# Nanobody variants against PTS glucose transporter subunit IIA

The target is PTS glucose transporter subunit IIA from Bacillota.

Target sequence: MKKIKIYAPVDGVVRKLSYGKDAIFSKKILGDGCVIIPTDDKIYAPVTGKIGAMVDTGHAVGFISEDGVEVLVHIGMDTVNYEKDYFYLEKKVGDYVQAGDVIGHFDLKTLIYDERNVKTPVVIPTKKDKIKINLLKEGPIDLETEIMEIVF

Starting nanobody (VHH), numbered sequentially along the chain: QVQLQESGGGLVQAGGSLRLSCAKSGRNASSYDSGWFRQAPGKEREFVAAIFVKLGITNYADSVKGRFTILRDKGMNTAYLQMNSLEPEDTAVYYCAAFDFTFYNTNVEFFWGQGTQVTVSS

Predicted starting complex, target first:
Amino acid sequence: MKKIKIYAPVDGVVRKLSYGKDAIFSKKILGDGCVIIPTDDKIYAPVTGKIGAMVDTGHAVGFISEDGVEVLVHIGMDTVNYEKDYFYLEKKVGDYVQAGDVIGHFDLKTLIYDERNVKTPVVIPTKKDKIKINLLKEGPIDLETEIMEIVF
Amino acid sequence: QVQLQESGGGLVQAGGSLRLSCAKSGRNASSYDSGWFRQAPGKEREFVAAIFVKLGITNYADSVKGRFTILRDKGMNTAYLQMNSLEPEDTAVYYCAAFDFTFYNTNVEFFWGQGTQVTVSS
């Protein structure tokens, strides 16, 4: 039995995924996981591996662990209406990262001032293989916190 | 708007197989993501499987992993749900869904078919 730890990609308060209440993430359509309400403006790598995907605005980043686990970090909800730049990434697709590495930051204060939803799903898109995702904690977390574990 | 037509439901014995089809029509039908949901009597509609066109991934509910497979044809206007090793607990109305997920819009509109009944007898 193999276990992989997922670290918090943002400081904040972690909740079960259903807390997000959106149409896609909260219903696990894109995989099981959790949702974080951010309290600070830095973005960290949740696993050691590489950045596999990134949207142009920087609010969603996909990571691939050394063991092939995919982790999607999606900061905010309904970002199509964003008319300002809020996200500033220092890494690009293909870059190697270690868990806890700073990969960028976002303007949390301005997002809150603009009344944007900052809930941050962190999901593991599943494959046919049976894996178990355990949420290790709810409540306050930071970059050193293991928030989920993946059991093969 | 995209329109959906399901077929392939029916009565099957436990351990058996069925293949559901969902034909999509309308403007840009091939670019929509496809999903399957189901609703048993007295229960809420629940997620079964999805295929995300732009992401190139599939995902399944835990209860069906290893038994169900979602597929698209090469024309990309028809999605299938291959259901193997059926159990009585799989009995439900199965709904095809279409949606346009982007990382920019997580409150996407879902377009639904009329549903097709699947009944698994013991």
């Amino acid at each position: 039995m193999k276990k992989i730890k997922i670290y918090a990609p943002v400081d904040g308060v972690v909740r079960k995924l259903s807390y997000g209440k959106d149409a896609i993430f909260s219903k696990k359509i894109l995989g099981d996981g959790c949702v974080i309400i951010p309290t600070d403006d830095k973005i960290y790598a949740p696993v050691t591996g590489k950045i596999g995907a990134m949207v142009d605005t920087g609010h969603a980043v996909g990571f691939i662990s050394e063991d092939g686990v995919e982790v999607l970090v999606h900061i905010g909800m309904d970002t199509v209406n964003y008319e300002k730049d809020y996200f500033y990434l220092e890494k690009k697709v293909g870059d190697y990262v270690q868990a806890g590495d700073v990969i960028g930051h976002f303007d949390l204060k301005t997002l809150i001032y603009d009344e944007r939803n900052v809930k941050t799903p962190v999901v593991i898109p599943t494959k046919k293989d049976k894996i178990k995702i355990n949420l290790l904690k709810e409540g306050p977390i930071d970059l050193e916190t293991e928030i989920m574990e993946i059991v093969f | 708007q995209v329109q959906l037509q399901e077929s392939g439901g029916g009565l099957v014995q436990a351990g058996g197989s069925l293949r559901l089809s969902c034909a999509k029509s309308g403007r840009n039908a091939s670019s929509y993501d496809s999903g399957w949901f189901r609703q048993a009597p007295g229960k809420e509609r629940e997620f079964v499987a999805a295929i995300f066109v732009k992401l190139g991934i599939t995902n399944y509910a835990d209860s069906v992993k290893g038994r169900f497979t979602i597929l698209r044809d090469k024309g990309m206007n028809t999605a299938y749900l291959q259901m193997n090793s059926l159990e009585p607990e799989d009995t439900a109305v199965y709904y095809c869904a279409a949606f346009d997920f982007t990382f920019y819009n997580t409150n996407v509109e879902f377009f639904w078919g009329q549903g097709t009944q699947v009944t698994v007898s013991s």

All structures and binding outcomes are computed predictions, and none has been checked by experiment.

## 1. L55->M, F101->V and Y104->V

Introduced into the starting binder, L55->M in CDR2 with F101->V and Y104->V in CDR3 is a predicted improvement for binding. The pose shifts, and binder residue 55 exchanges target L30 for a broader nonpolar patch of A53, V55, A60, V61 and L72. Binder V101 keeps target F25 and L30 but loses I24.

Binder residue 104 leaves target T57, H59 and V80 to lie against D22, I24, F25 and M77, with backbone hydrogen bonds to A23 and D78. The new packing may explain the gain, although no single mutation can be credited. This variant becomes the parent, the design on which further mutations are made.

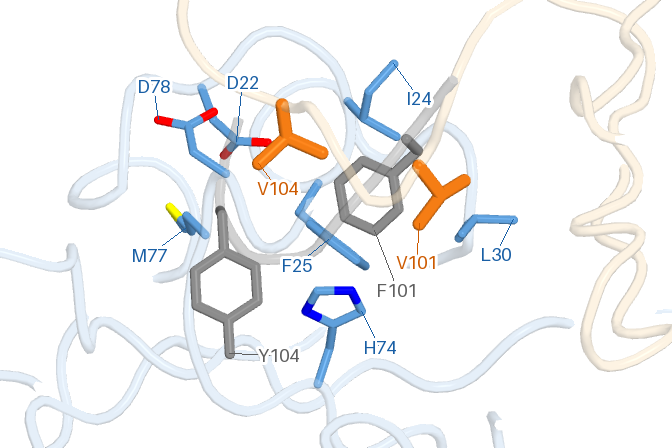
Y104->V and F101->V near target I24, F25, L30 and M77, with the old binder laid onto the new pose (old side chains gray, new ones orange, target residues blue). Throughout, dashed lines are the polar contacts of just the one model drawn; the text counts only contacts that most of the models share.

## 2. F99->W

The binder with F99->W in CDR3 is expected to bind less avidly than the parent. Either ring rests on target I24 and I29, but in the variant the binder's V101 loses target F25 and L30. The larger indole may displace the neighboring loop without finding new partners of its own.

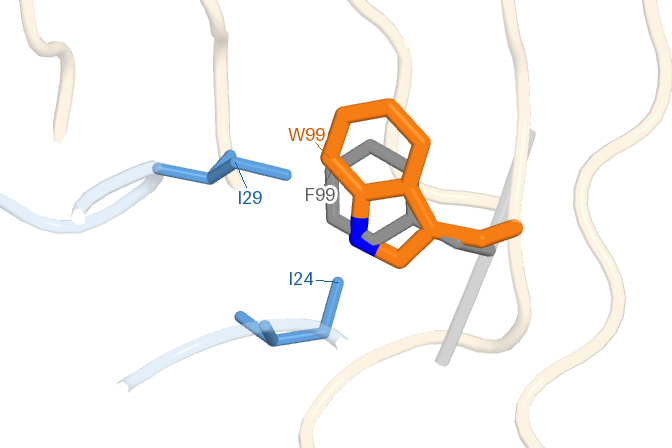
F99->W beside target I24 and I29.

## 3. F99->V, V104->H and F110->Y

Following F99->V, V104->H and F110->Y in CDR3, the target is predicted to be bound far worse than by the parent. The parent's F99 and F110 both cover target I24 and I29, while its V104 sits by target F25 and M77. The variant cannot be placed reliably, so its contacts are unknown. Shrinking one hydrophobic side chain and making two others more polar plausibly suits this surface poorly.

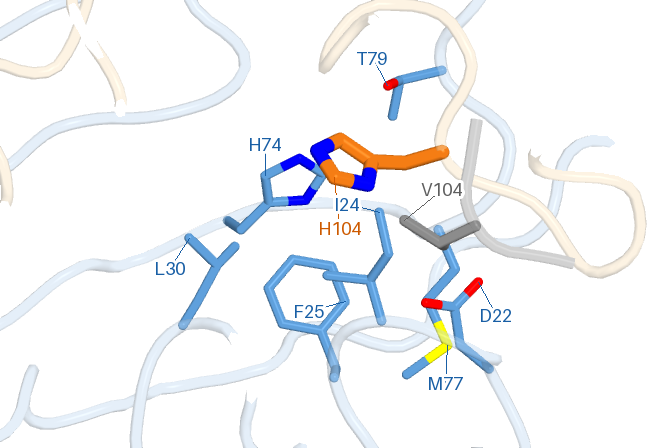
V104->H with target D22, I24, F25 and M77.

## 4. F52->I, M55->P and V104->Y

The variant with F52->I, M55->P and V104->Y shows greatly reduced binding in the prediction, and no dependable arrangement of the complex emerges. In the parent, CDR2 residue F52 meets target L30 and L72, and binder M55 covers the adjoining patch. Isoleucine has less reach, proline constrains the backbone, and tyrosine adds bulk near target I24 and F25. Any of these could contribute.

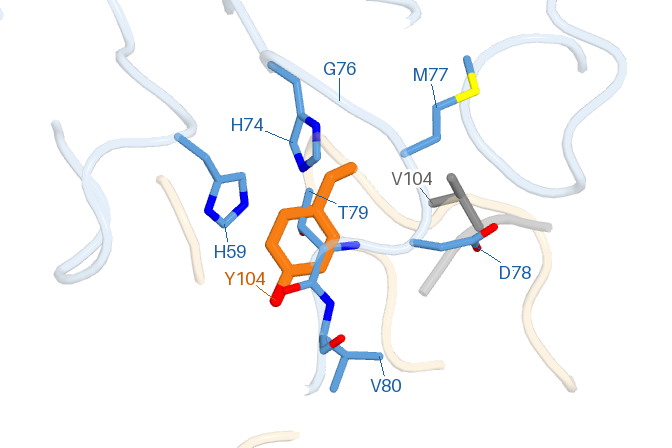
V104->Y near target H74, M77, D78 and V80, with the variant laid onto the parent's pose.

## 5. N59->G

If the binder acquires N59->G in CDR2, the complex is predicted to be much less stable. Binder N59 hydrogen-bonds to the backbone of target K28, I29 and T126 and also lies against L30 and P125. Glycine has no side chain to bridge these two target loops, which may be why the variant has no well-defined placement.

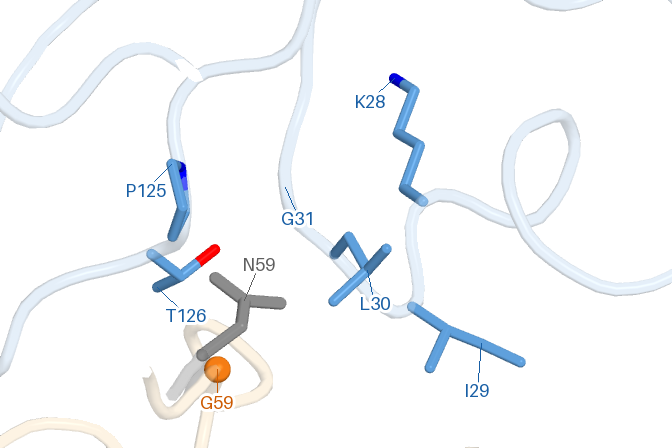
N59->G with target K28, I29, P125 and T126.

## 6. M55->L, T102->S and V104->Y

Put simply, M55->L, T102->S and V104->Y together make the modelled binder stick much less tightly. Of the target patch covered by methionine, leucine retains only L72. In CDR3, the backbone hydrogen bonds from T102 to target T79 and V80 give way to one from S102 to target H59. Binder Y104 hydrogen-bonds to target D22 and T79 but loses M77. Reduced CDR2 packing is a possible cause, though it is not isolated.

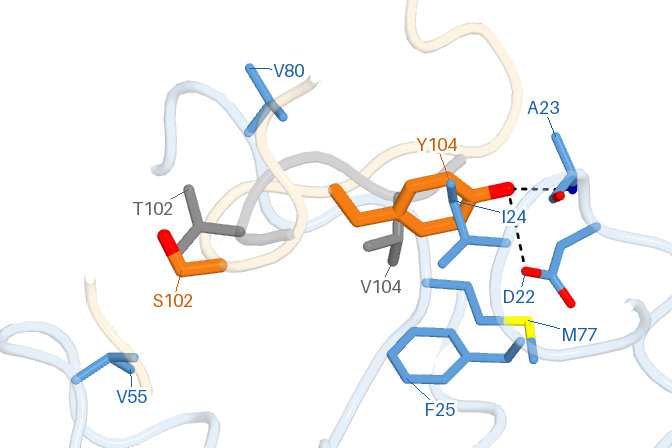
V104->Y and T102->S near target D22, I24, F25 and V80, with the old binder laid onto the new pose.

## 7. T58->I, T102->S and V104->Y

Introduced into the parent, T58->I, T102->S and V104->Y are a large predicted setback for binding. CDR2 residue 58 only grazes the target in either form. The pose shifts, binder S102 holds no consistent contact, and binder Y104 has only a backbone hydrogen bond to target H59 in place of valine's packing. Binder F99 also loses target I24 and I29, suggesting that much of CDR3 is unseated.

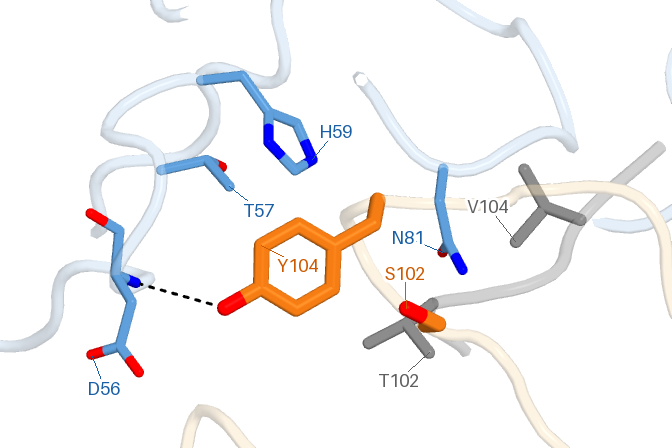
V104->Y and T102->S near target D56, T57, H59 and N81, with the old binder laid onto the new pose.

## 8. M55->I, F103->H and F110->E

The binder with M55->I, F103->H and F110->E is expected to bind far less avidly than the parent, and its position on the target is unresolved. Isoleucine puts a shorter, branched chain where methionine spans target A53 to L72. Histidine replaces a ring lying against target D78 and V80, and glutamate brings a charge to a site facing target I24 and I29. Each could disturb nonpolar packing.

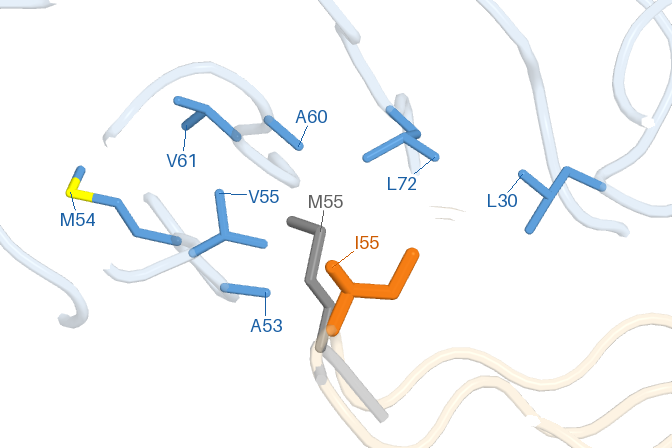
M55->I with target A53, V55, A60, V61 and L72.

## 9. M55->Y

Following M55->Y, computed binding is far worse than the parent's. The tyrosine keeps target V55, A60 and L72 and adds L30, but loses A53 and V61. Binder F52 and I57 both lose target L72, and a new hydrogen bond from framework T69 to target K128 does not compensate. The rigid ring appears to fit less well than flexible methionine and to disturb its CDR2 neighbors.

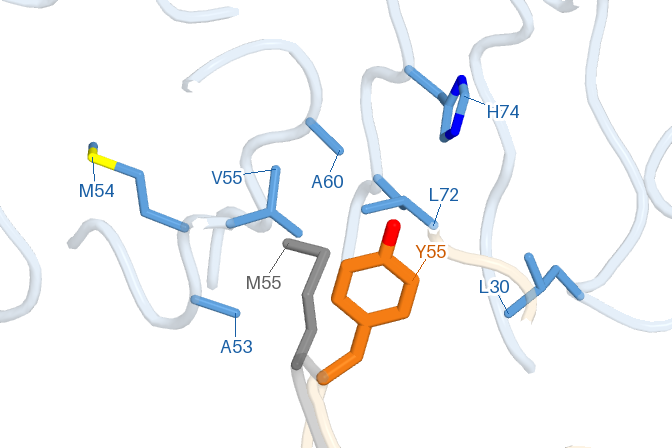
M55->Y with target L30, A53, V55, A60 and L72.

## 10. I57->L

The I57->L variant shows sharply reduced predicted binding. This CDR2 side chain keeps target P125 but trades nonpolar L72 for charged E70, a poorer partner for a hydrocarbon. CDR3 contacts also rearrange, with both gains and losses. The position of the side-chain branch seems to matter, although the contacts do not fully explain so large an effect.

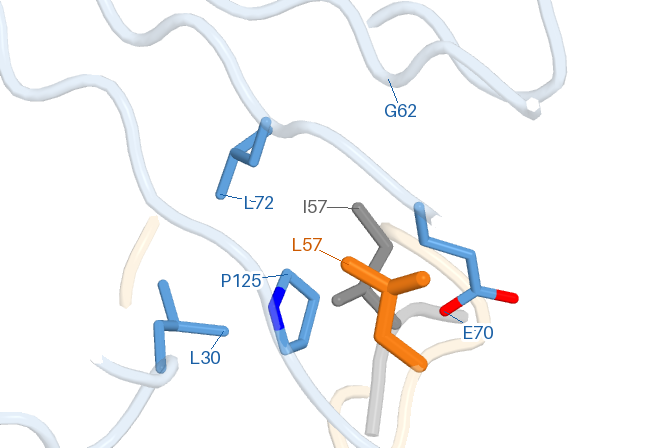
I57->L with target E70, L72 and P125.

## 11. F52->W

When the binder acquires F52->W, the complex is predicted to be more stable. Tryptophan preserves the phenylalanine's contacts with target L30 and L72 and extends to V55, A60 and H74, while binder M55 gives up target L72. The larger ring probably covers this mostly hydrophobic surface more completely. The mutation is carried forward in the new parent.

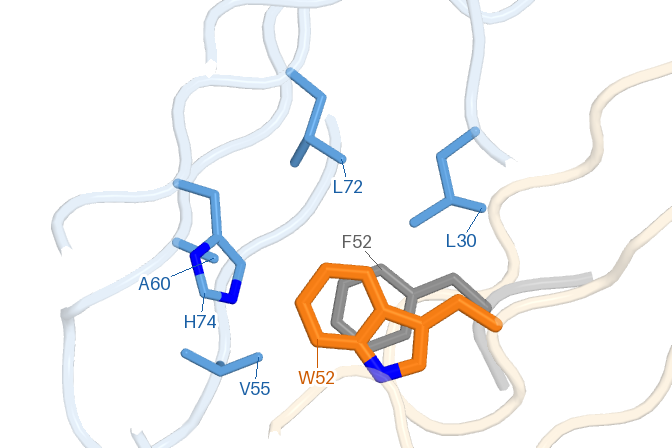
F52->W with target L30, V55, A60, L72 and H74.

## 12. N59->Q

In short, N59->Q is predicted to make the binder hold the target much less tightly. Glutamine still touches target I29 and L30 but loses P125 and the hydrogen bonds to the backbone of K28, I29 and T126. Both side chains end in an amide, so the extra methylene probably moves that group out of bonding position.

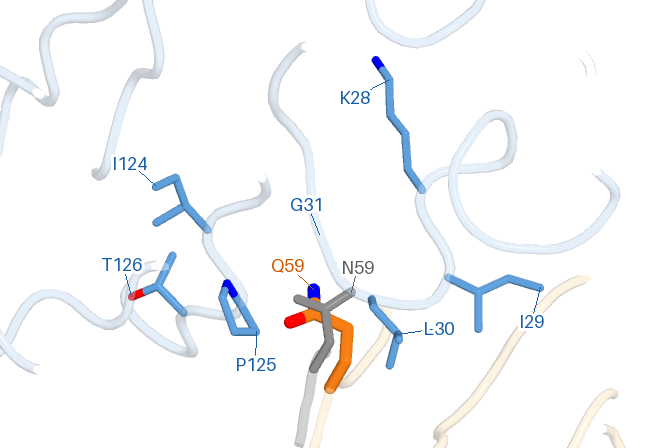
N59->Q with target K28, I29, L30 and T126.

## 13. F110->L

Introduced into the parent, F110->L is a predicted improvement for binding. The smaller CDR3 side chain keeps target I29 and exchanges I24 for A23. Binder V101 and T102 gain backbone hydrogen bonds to target H74 and H59, respectively, as T102 releases target T79 and V80. Framework K65 gains a hydrogen bond to the backbone of target D129. Leucine may let the loop settle more favorably, and this variant becomes the parent.

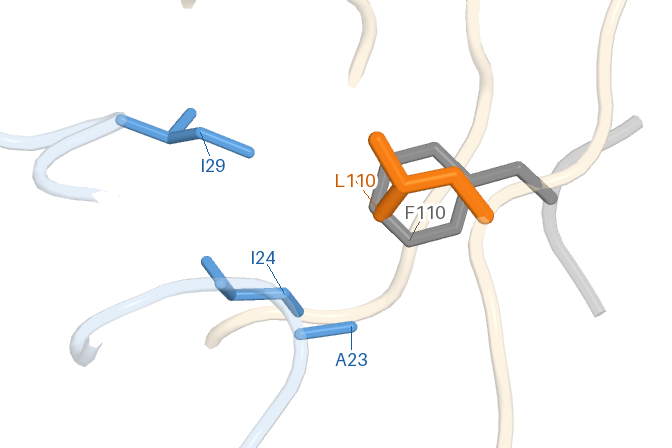
F110->L with target A23, I24 and I29.

## 14. T58->Y, F103->L and V104->Y

The binder with T58->Y, F103->L and V104->Y is expected to bind less avidly than the parent. Binder Y58 rests on target K127, which threonine only brushes, and binder Y104 forms hydrogen bonds to target D22, A23, T79 and V80 while losing F25 and D78. Binder L103 keeps target V80 but loses H59 and T79. The added polar contacts apparently do not repay the losses in CDR3.

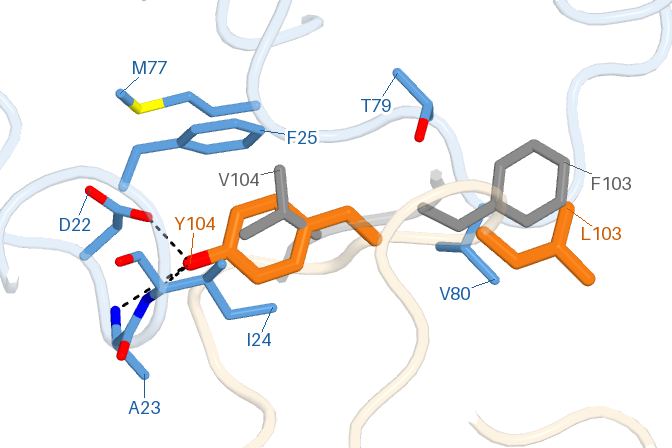
V104->Y and F103->L with target D22, F25, T79 and V80.

## 15. N59->Y

Following N59->Y, the target is predicted to be bound far worse than by the parent. No trustworthy model of the complex results. A bulky phenol is unlikely to reproduce the asparagine's hydrogen bonds to the backbone of target I29 and T126, consistent with the glycine and glutamine results.

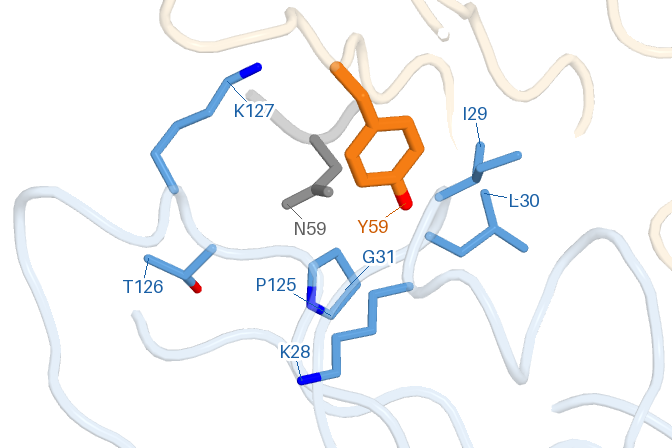
N59->Y with target I29, L30, P125 and T126.

## 16. I57->A

The I57->A variant shows reduced binding in the prediction. Alanine keeps target P125 but no longer reaches L72, and binder W52 moves from target A60 and H74 toward A53 and G62. Leucine at binder position 57 also loses target L72, which suggests that isoleucine helps seat CDR2 through this contact.

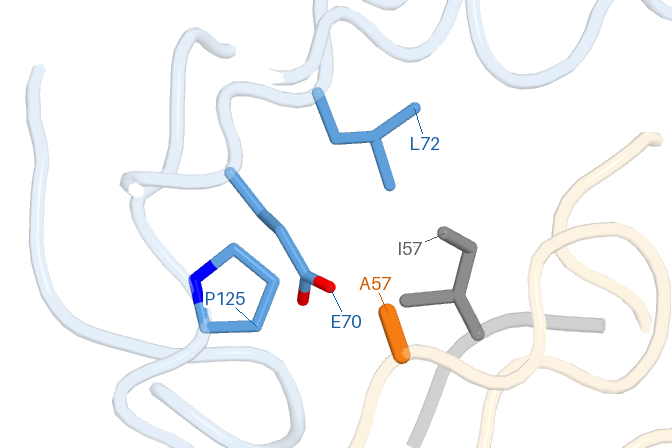
I57->A with target E70, L72 and P125.

## 17. W52->F, T102->D and L110->F

If the binder acquires W52->F, T102->D and L110->F, the complex is expected to be far less stable, and its geometry is left uncertain. Two mutations reverse individually favorable changes. The third adds a charge where binder T102 lies against target V55 and makes backbone hydrogen bonds to H59 and H74. Burying aspartate could be costly, but its effect cannot be separated from the reversions.

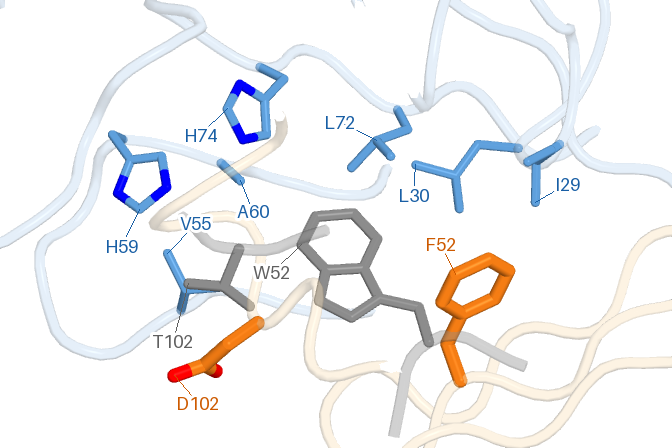
W52->F and T102->D with target L30, V55, H59, L72 and H74.

## Final design

The best design is variant 13, which carries F52->W, L55->M, F101->V, Y104->V and F110->L. It is predicted to bind far better than the starting nanobody, and its interface is modelled with confidence.

Final sequence: QVQLQESGGGLVQAGGSLRLSCAKSGRNASSYDSGWFRQAPGKEREFVAAIWVKMGITNYADSVKGRFTILRDKGMNTAYLQMNSLEPEDTAVYYCAAFDVTFVNTNVELFWGQGTQVTVSS

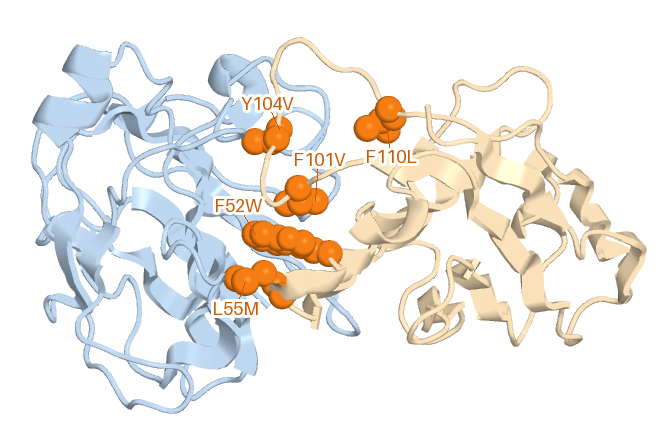
The whole final complex, with the target pale blue, the binder pale orange and the side chains that differ from the start as orange spheres.

## What the target wants from a binder

The predictions favor a closely fitted, hydrophobic CDR2. Tryptophan at binder position 52 covers target L30, A60, L72 and H74. Flexible methionine at 55 reaches target A53 and V61, and isoleucine at 57 spans target L72 and P125. Beside them, asparagine at 59 supplies a short amide that links the backbones of two target loops.

In CDR3, the predictions favor nonpolar side chains of moderate size: phenylalanine over tryptophan at 99 and leucine over phenylalanine at 110, both against target I29. Valines at binder positions 101 and 104 meet target F25, while binder T102 and F103 engage the region around target H59. Support for these last four choices is weaker, because they change only in combination with other mutations.

The clearest changes to avoid in the binder are replacing N59 or I57 and placing tyrosine at 55. A ring at 104, or an acidic residue at 102 or 110, also accompanies weaker predicted binding, though none is tested alone. Added bulk is favored where it reaches new nonpolar surface while largely preserving its neighbors' contacts.